Biochemist: A phenylalanine on a strand, with lysines and an arginine around it, marks this site on the small ubiquitin-related modifier, SUMO.

The target sequence is: MGQNEFLEQKPLEGVKTENNEHINLKVAGQDGSVVQFKIKRHTPLSKLMKAYCERQGLSMRQIRFRFDGQPINETDTPSQLEMEDEDTIDVFQQQTGGSSL

The starting minibinder is: SLLRRQIEAFIPAADRIANEGLDRGLDPFEVVRALRAAAEEVREPRLYRALSEALDRLEEEAKRAEGEDPSKVIMDQLIALYKAMRRLLQ

Predicted structure:
């Protein structure tokens, strides 16, 4: 009953307090780079992954995204993966022939 | 080159504008206007034109984005700008 935010406080008002919540997610490349995006907890992570690829000049075929060691599917949301503010998504290059990384 | 340098400078500026806009509760139209103000500082003519054309479309789309999740719409705005800039480098 008293361990976390109680849903009974908010759903009963009909106010949209949780609907506007954004979290910061960091996308960490193997080169040590970090790019930050804000999204709502219910927004599919595919949007963030696409933005990262376009920003970095990479294709989705060249990389994989993981959270807590698990691959991220295109329909996963931060809420479904239990992400919290300031959590990190790790980016790995798909190994196709590179030798220096 | 001046083009590559200005692209590399504009990308983090756009990131910052988008993130700060969401922090301040700006709607996607207001974010497009802030992005356009940053684009007005661009001196490389090809980049300026590419950003201006993309922002024209994004402004019209933002007017129709009523009811959409602002973070999703603003991320689409960033994607469009990244694409416009990356095309100039190819």
């Amino acid at each position: 009953m008293g361990q976390n935010e109680f849903l009974e406080q908010k759903p009963l008002e009909g106010v949209k307090t949780e609907n506007n919540e954004h979290i910061n997610l960091k996308v960490a490349g193997q080169d040590g780079s970090v790019v930050q995006f804000k999204i709502k907890r219910h927004t599919p992570l595919s949007k963030l992954m696409k933005a990262y690829c376009e920003r970095q000049g990479l294709s989705m075929r060249q990389i994989r995204f993981r959270f807590d060691g698990q691959p991220i599917n295109e329909t996963d949301t931060p809420s479904q993966l239990e992400m919290e503010d300031e959590d990190t998504i790790d980016v790995f290059q798909q190994q196709t022939g590179g030798s220096s990384l | 080159s001046l083009l590559r340098r200005q692209i590399e400078a504009f990308i983090p500026a756009a990131d910052r504008i988008a993130n700060e806009g969401l922090d301040r509760g700006l709607d996607p139209f207001e974010v497009v206007r802030a992005l356009r103000a940053a684009a007005e500082e661009v001196r490389e003519p090809r980049l300026y034109r590419a950003l201006s054309e993309a922002l024209d479309r994004l402004e019209e789309e933002a007017k129709r984005a009523e009811g959409e999740d602002p973070s999703k719409v603003i991320m689409d705005q960033l994607i469009a700008l990244y694409k416009a800039m990356r095309r100039l480098l190819q």

How do they meet?

Structural biologist: All structures and outcomes here are computed, with no experiment behind them. The binder's first helix reaches target Gln36, Lys38 and Arg55. Its fourth helix covers target Phe37 and the helix carrying Lys47 through Arg55. Each mutant is compared with the parent sequence, the best binder so far.

Biochemist: What does N19R+D23E do?

Structural biologist: It is predicted to be very harmful. In the parent sequence, Asn19 hydrogen-bonds to the backbone of target Gln36, and Asp23 forms a salt bridge with target Lys38. Longer side chains may overshoot these partners, though the mutant cannot be placed reliably.

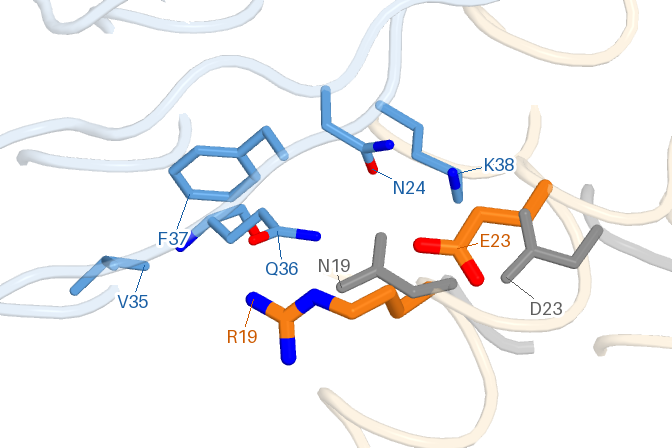
N19R+D23E overlaid on the parent pose, with old side chains gray, new ones orange, and target residues, including Gln36 and Lys38, blue. Here and below, any dashes link polar atoms that lie close in one sampled model; a bond that most other predictions lack is treated as absent in the text.

Biochemist: And S71Q+K83H, in the fourth helix?

Structural biologist: That comes out behind in the prediction. Binder Ser71 rests against target His22, while binder Lys83 touches target Glu54 near the like-charged Lys50. Glutamine might crowd the histidine, but the new contacts are uncertain.

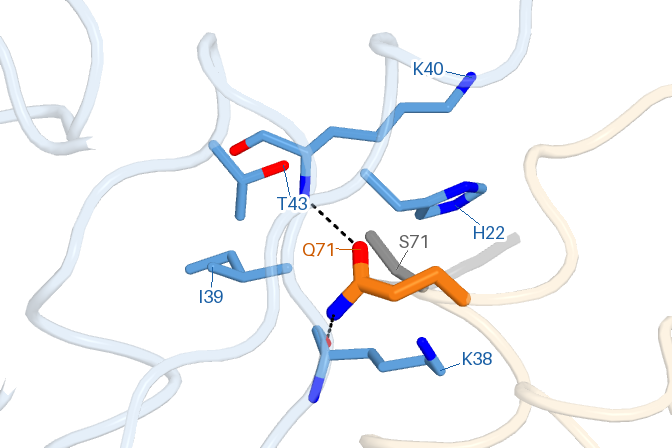
S71Q near target His22 and Lys40.

Biochemist: How about D23N+I79E+Y82M?

Structural biologist: It is computed to be strongly unfavorable. Asparagine removes the charge facing target Lys38, glutamate replaces a hydrophobic contact with target Lys50 and Ala51, and methionine replaces the ring against target Glu54 and Arg55. Any of these could contribute.

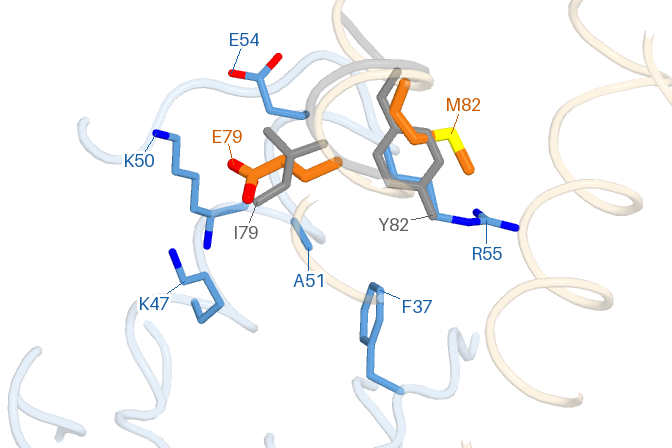
I79E+Y82M on the parent pose, beside target Lys50, Ala51, Glu54 and Arg55.

Biochemist: What happens with E20R+S71D?

Structural biologist: By the model, it is less likely to bind. Binder position 20 has no lasting target contact either way. Asp71 gains a hydrogen bond to target His22 and a salt bridge to Lys40. However, binder Asp69 loses its packing against that lysine, and Met75 loses target Leu48 and Ala51, which may outweigh the gains.

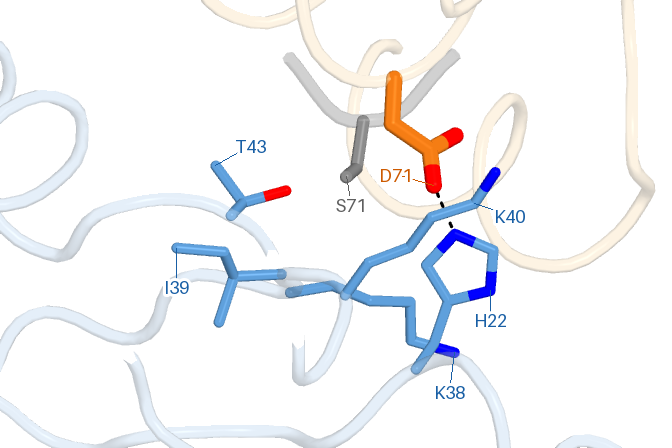
S71D with target His22 and Lys40.

Biochemist: And P70E+K83H?

Structural biologist: This pair is predicted to destabilize the complex greatly. Binder Pro70 makes no steady target contact but may shape the start of the fourth helix. Histidine would also give up most of the positive charge beside target Glu54.

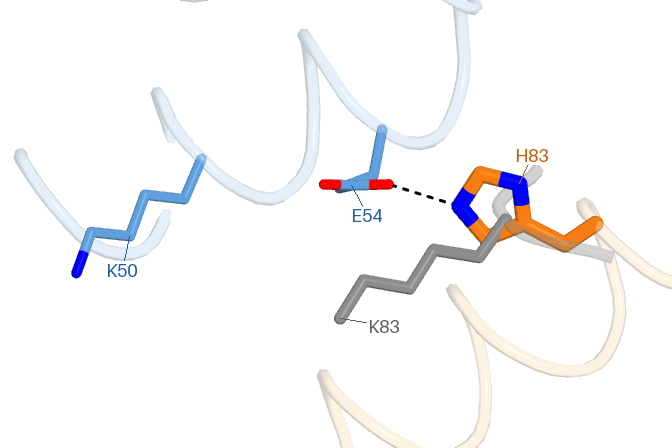
K83H beside target Lys50 and Glu54.

Biochemist: Where does D23I+I79V+K83G land?

Structural biologist: Far behind in the prediction, with no dependable pose. Isoleucine cannot form the salt bridge with target Lys38, valine offers less surface to target Lys50 and Ala51, and glycine removes the side chain touching target Glu54 while possibly loosening the helix.

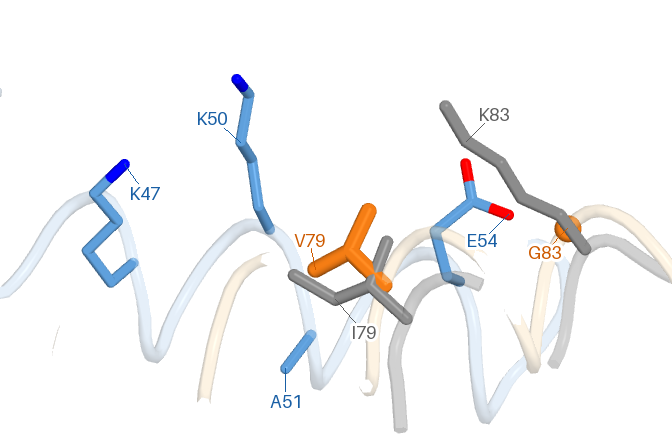
I79V+K83G with target Lys50, Ala51 and Glu54.

Biochemist: What about I11Y+Y82R?

Structural biologist: It is much less likely to bind, by the model. Binder Ile11 and Tyr82 both lie against target Arg55. Tyrosine at 11 may be too bulky, and arginine at 82 could repel the target's arginine.

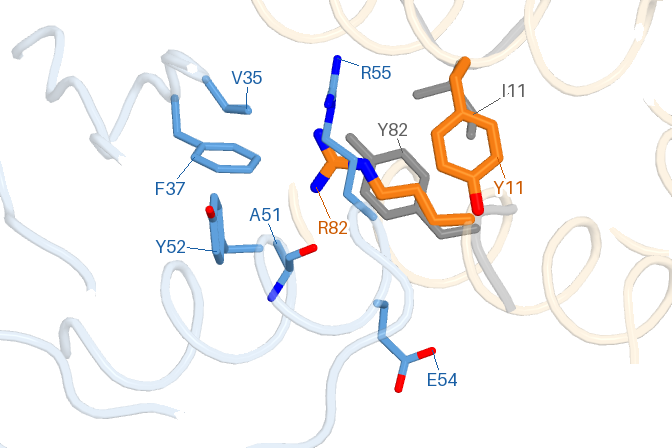
I11Y+Y82R on the parent pose, near target Glu54 and Arg55.

Biochemist: And I11D+R86Q?

Structural biologist: That is predicted to be very harmful. The parent's Arg86 hydrogen-bonds to the backbone of target Arg55 and touches Gly57, while its Ile11 packs against that same arginine. Aspartate might sacrifice this packing despite its complementary charge, but the mutant's geometry is unresolved.

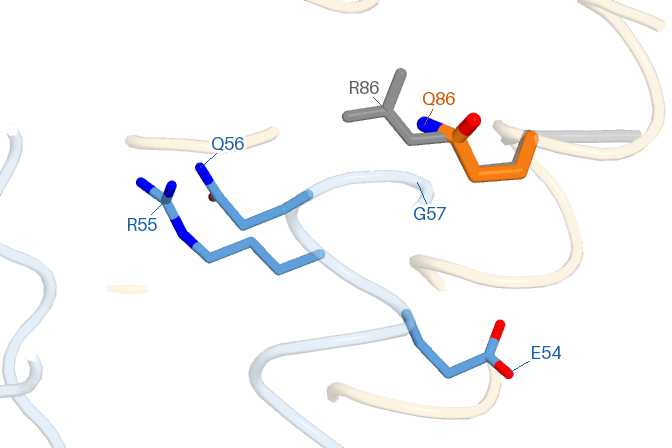
R86Q on the parent pose, beside target Arg55 and Gly57.

Biochemist: How does M75Q+R86V fare?

Structural biologist: It is computed to be highly unfavorable. Binder Met75 nestles among target Phe37, Lys47, Leu48 and Ala51, a largely nonpolar surface that probably suits glutamine poorly. Valine's side chain also cannot donate a hydrogen bond to the backbone of target Arg55.

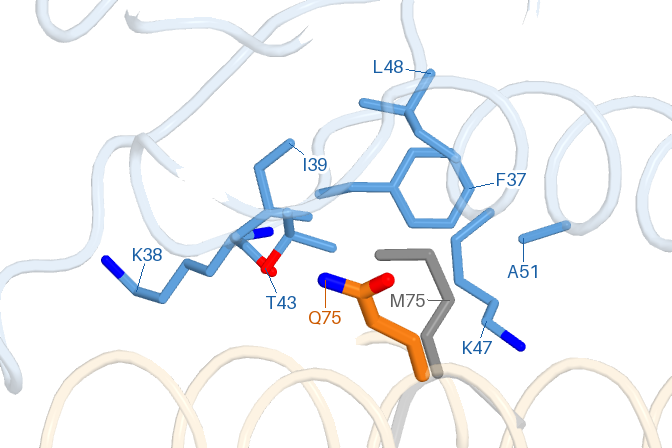
M75Q on the parent pose, among target Phe37, Lys47, Leu48 and Ala51.

Biochemist: What of E66P+S71D?

Structural biologist: It comes out behind in the prediction. Binder loop position 66 stays out of steady contact, and Asp71 again engages target His22 and Lys40. The pose shifts, and packing is lost between binder Asp69 and target Lys40, and between binder Met75 and target Ala51. The repetition suggests that Asp71 gains contacts at its neighbors' expense.

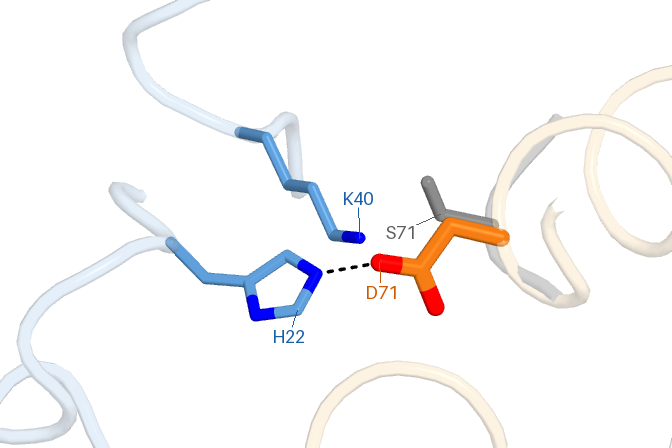
S71D near target His22 and Lys40, with the parent overlaid on the mutant's pose.

Biochemist: And I11Y+N19W+P70E?

Structural biologist: Together they are predicted to destabilize the complex severely. Large rings replace the side chains meeting target Arg55 and the Gln36 backbone, and the fourth helix loses its proline. Crowding is plausible, though there is no trustworthy pose to confirm it.

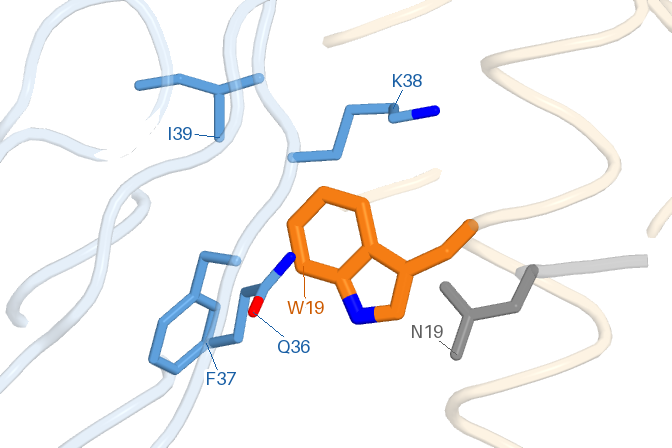
N19W beside target Gln36, Phe37 and Lys38.

Biochemist: What does S71Q+I79T give?

Structural biologist: A mutant far less likely to bind, by the model. Glutamine may fit poorly against target His22, and threonine puts a smaller, more polar group where isoleucine covers target Lys50 and Ala51.

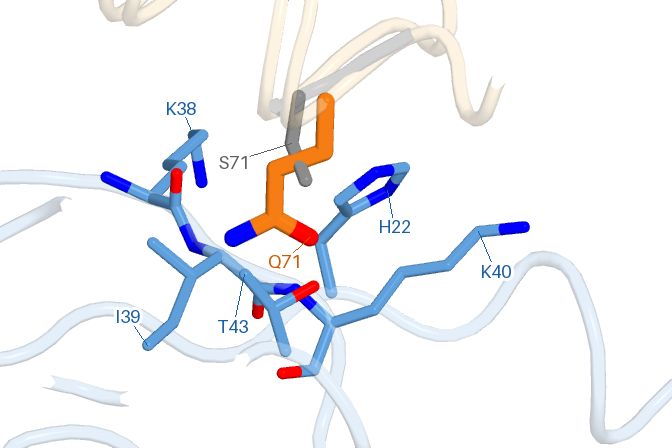
S71Q on the parent pose, near target His22 and Lys40.

Biochemist: How about L22I+L78R?

Structural biologist: It is predicted to be very helpful and becomes the parent sequence. Binder Leu22 touches only target Lys38, whereas Ile22 also reaches His22. Binder Leu78 has no steady partner, but Arg78 lies against target Phe37 and hydrogen-bonds to the Gln36 backbone. Binder Asn19 adds a bond to the backbone of target Lys38, although Met75 loses some packing. A better hold on the target's strand probably explains the gain, but neither mutation is assessed alone.

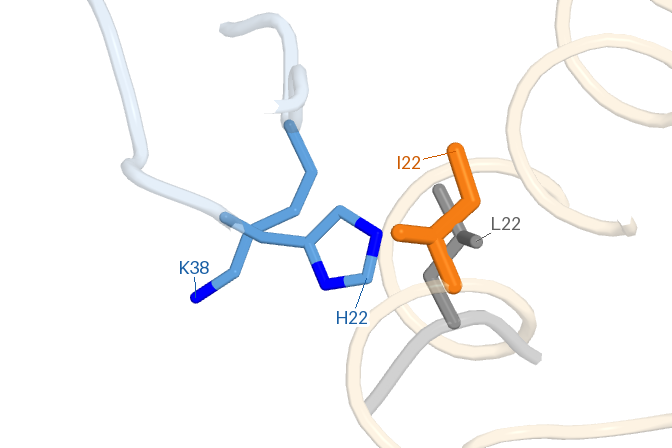
L22I with target His22 and Lys38.

Biochemist: From that parent, what does A9R+I11L+I22M do?

Structural biologist: It falls far behind in the prediction. Binder Ala9 has no regular contact, while the other mutations reshape side chains touching target Arg55, His22 and Lys38. Both remain hydrophobic, and the contacts do not explain so large a drop.

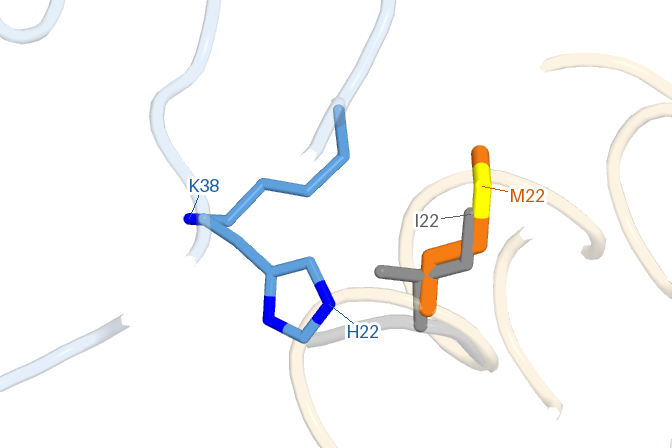
I22M on the parent pose, beside target His22 and Lys38.

Biochemist: And R64E+R86Q?

Structural biologist: That is computed to be strongly unfavorable. Binder Arg64, in the third helix, makes no steady target contact. Arg86 bonds to the backbone of target Arg55 and touches Gln56 and Gly57. Shortening it may cost packing, but the mutant's placement is uncertain.

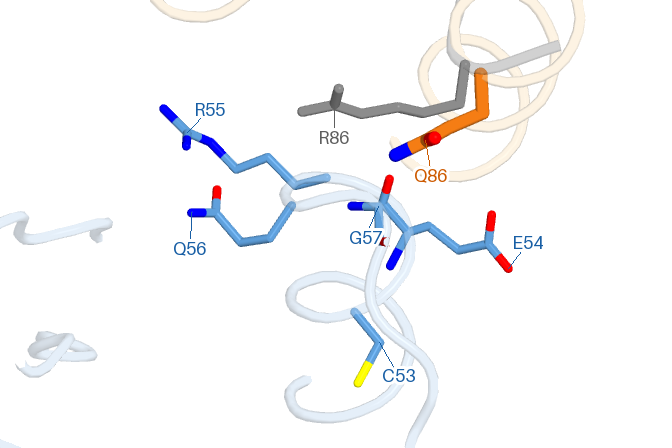
R86Q on the parent pose, near target Arg55, Gln56 and Gly57.

Biochemist: What about R64E+K72D+R86Q?

Structural biologist: It comes out far ahead in the prediction, and all three mutations enter the parent sequence. Only K72D separates it from the previous mutant, so that mutation makes the difference. Binder Lys72 sits near the likewise positive target Lys47, while Asp72 only grazes target Thr43 and Lys47, suggesting relief of repulsion more than a tight new contact. Binder Gln86 keeps the backbone bond to target Arg55, and Glu64 stays off the interface.

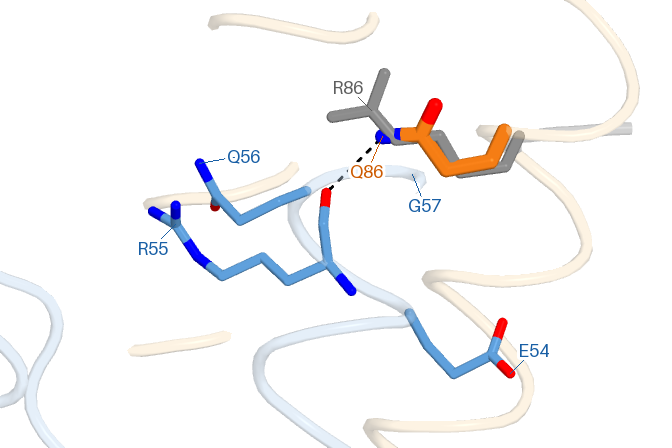
R86Q with target Arg55, Gln56 and Gly57.

Biochemist: And R5K+I22M+R78L?

Structural biologist: It is predicted to be harmless but no real gain, so the parent sequence stays. Binder position 5 has no steady contact, and Met22 keeps target His22 and Lys38. Leu78 gives up target Gln36 and Phe37, and binder Asn19 loses its bonds to the strand. New packing of binder Ser71 against target Lys40, and Met75 against target Leu48, may compensate.

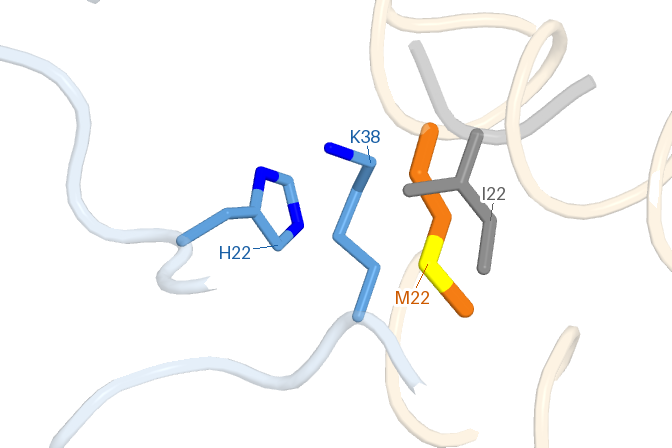
I22M with target His22 and Lys38.

Biochemist: Which sequence is best overall?

Structural biologist: The one carrying L22I+R64E+K72D+L78R+R86Q, which is far ahead of the start in the prediction and has a confidently modelled interface.

Its sequence is: SLLRRQIEAFIPAADRIANEGIDRGLDPFEVVRALRAAAEEVREPRLYRALSEALDRLEEEAKEAEGEDPSDVIMDQRIALYKAMQRLLQ

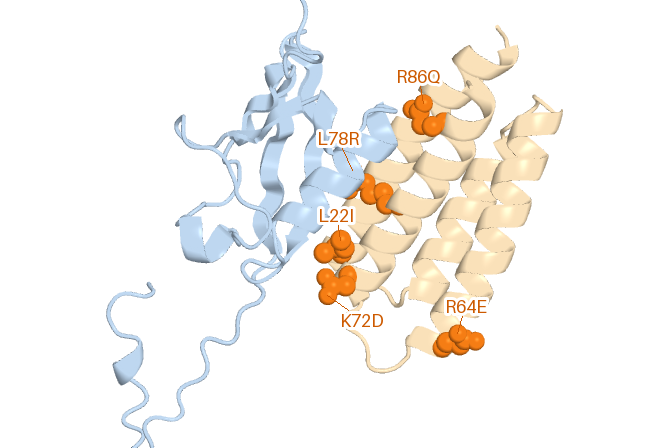
The final complex, with the target pale blue, the binder pale orange and side chains differing from the start as orange spheres.

Biochemist: So what does this target want from a binder?

Structural biologist: The predictions favor hydrophobic packing bordered by acidic residues. Binder Met75, Ile79, Tyr82 and Ile11 cover target Phe37, Ala51 and the nearby lysine and arginine side chains. Binder Asp15, Asp23, Asp69 and Asp76 pair with target Arg55, Lys38, Lys40 and Lys47, respectively. The clearest single preference is aspartate over lysine at binder position 72.

Binder Asn19, Arg78 and Gln86 supply hydrogen bonds to the target's backbone, although a mutant lacking those from 19 and 78 does about as well. Beside target His22, the predictions favor a hydrophobic residue at binder position 22 and a small serine at 71.

They disfavor mutants with polar replacements at binder positions 75 or 79, bulky ones at 19, or loss of Ile11, Asp23, Pro70, Tyr82 or Lys83, though those changes all come in combinations, so individual blame is uncertain.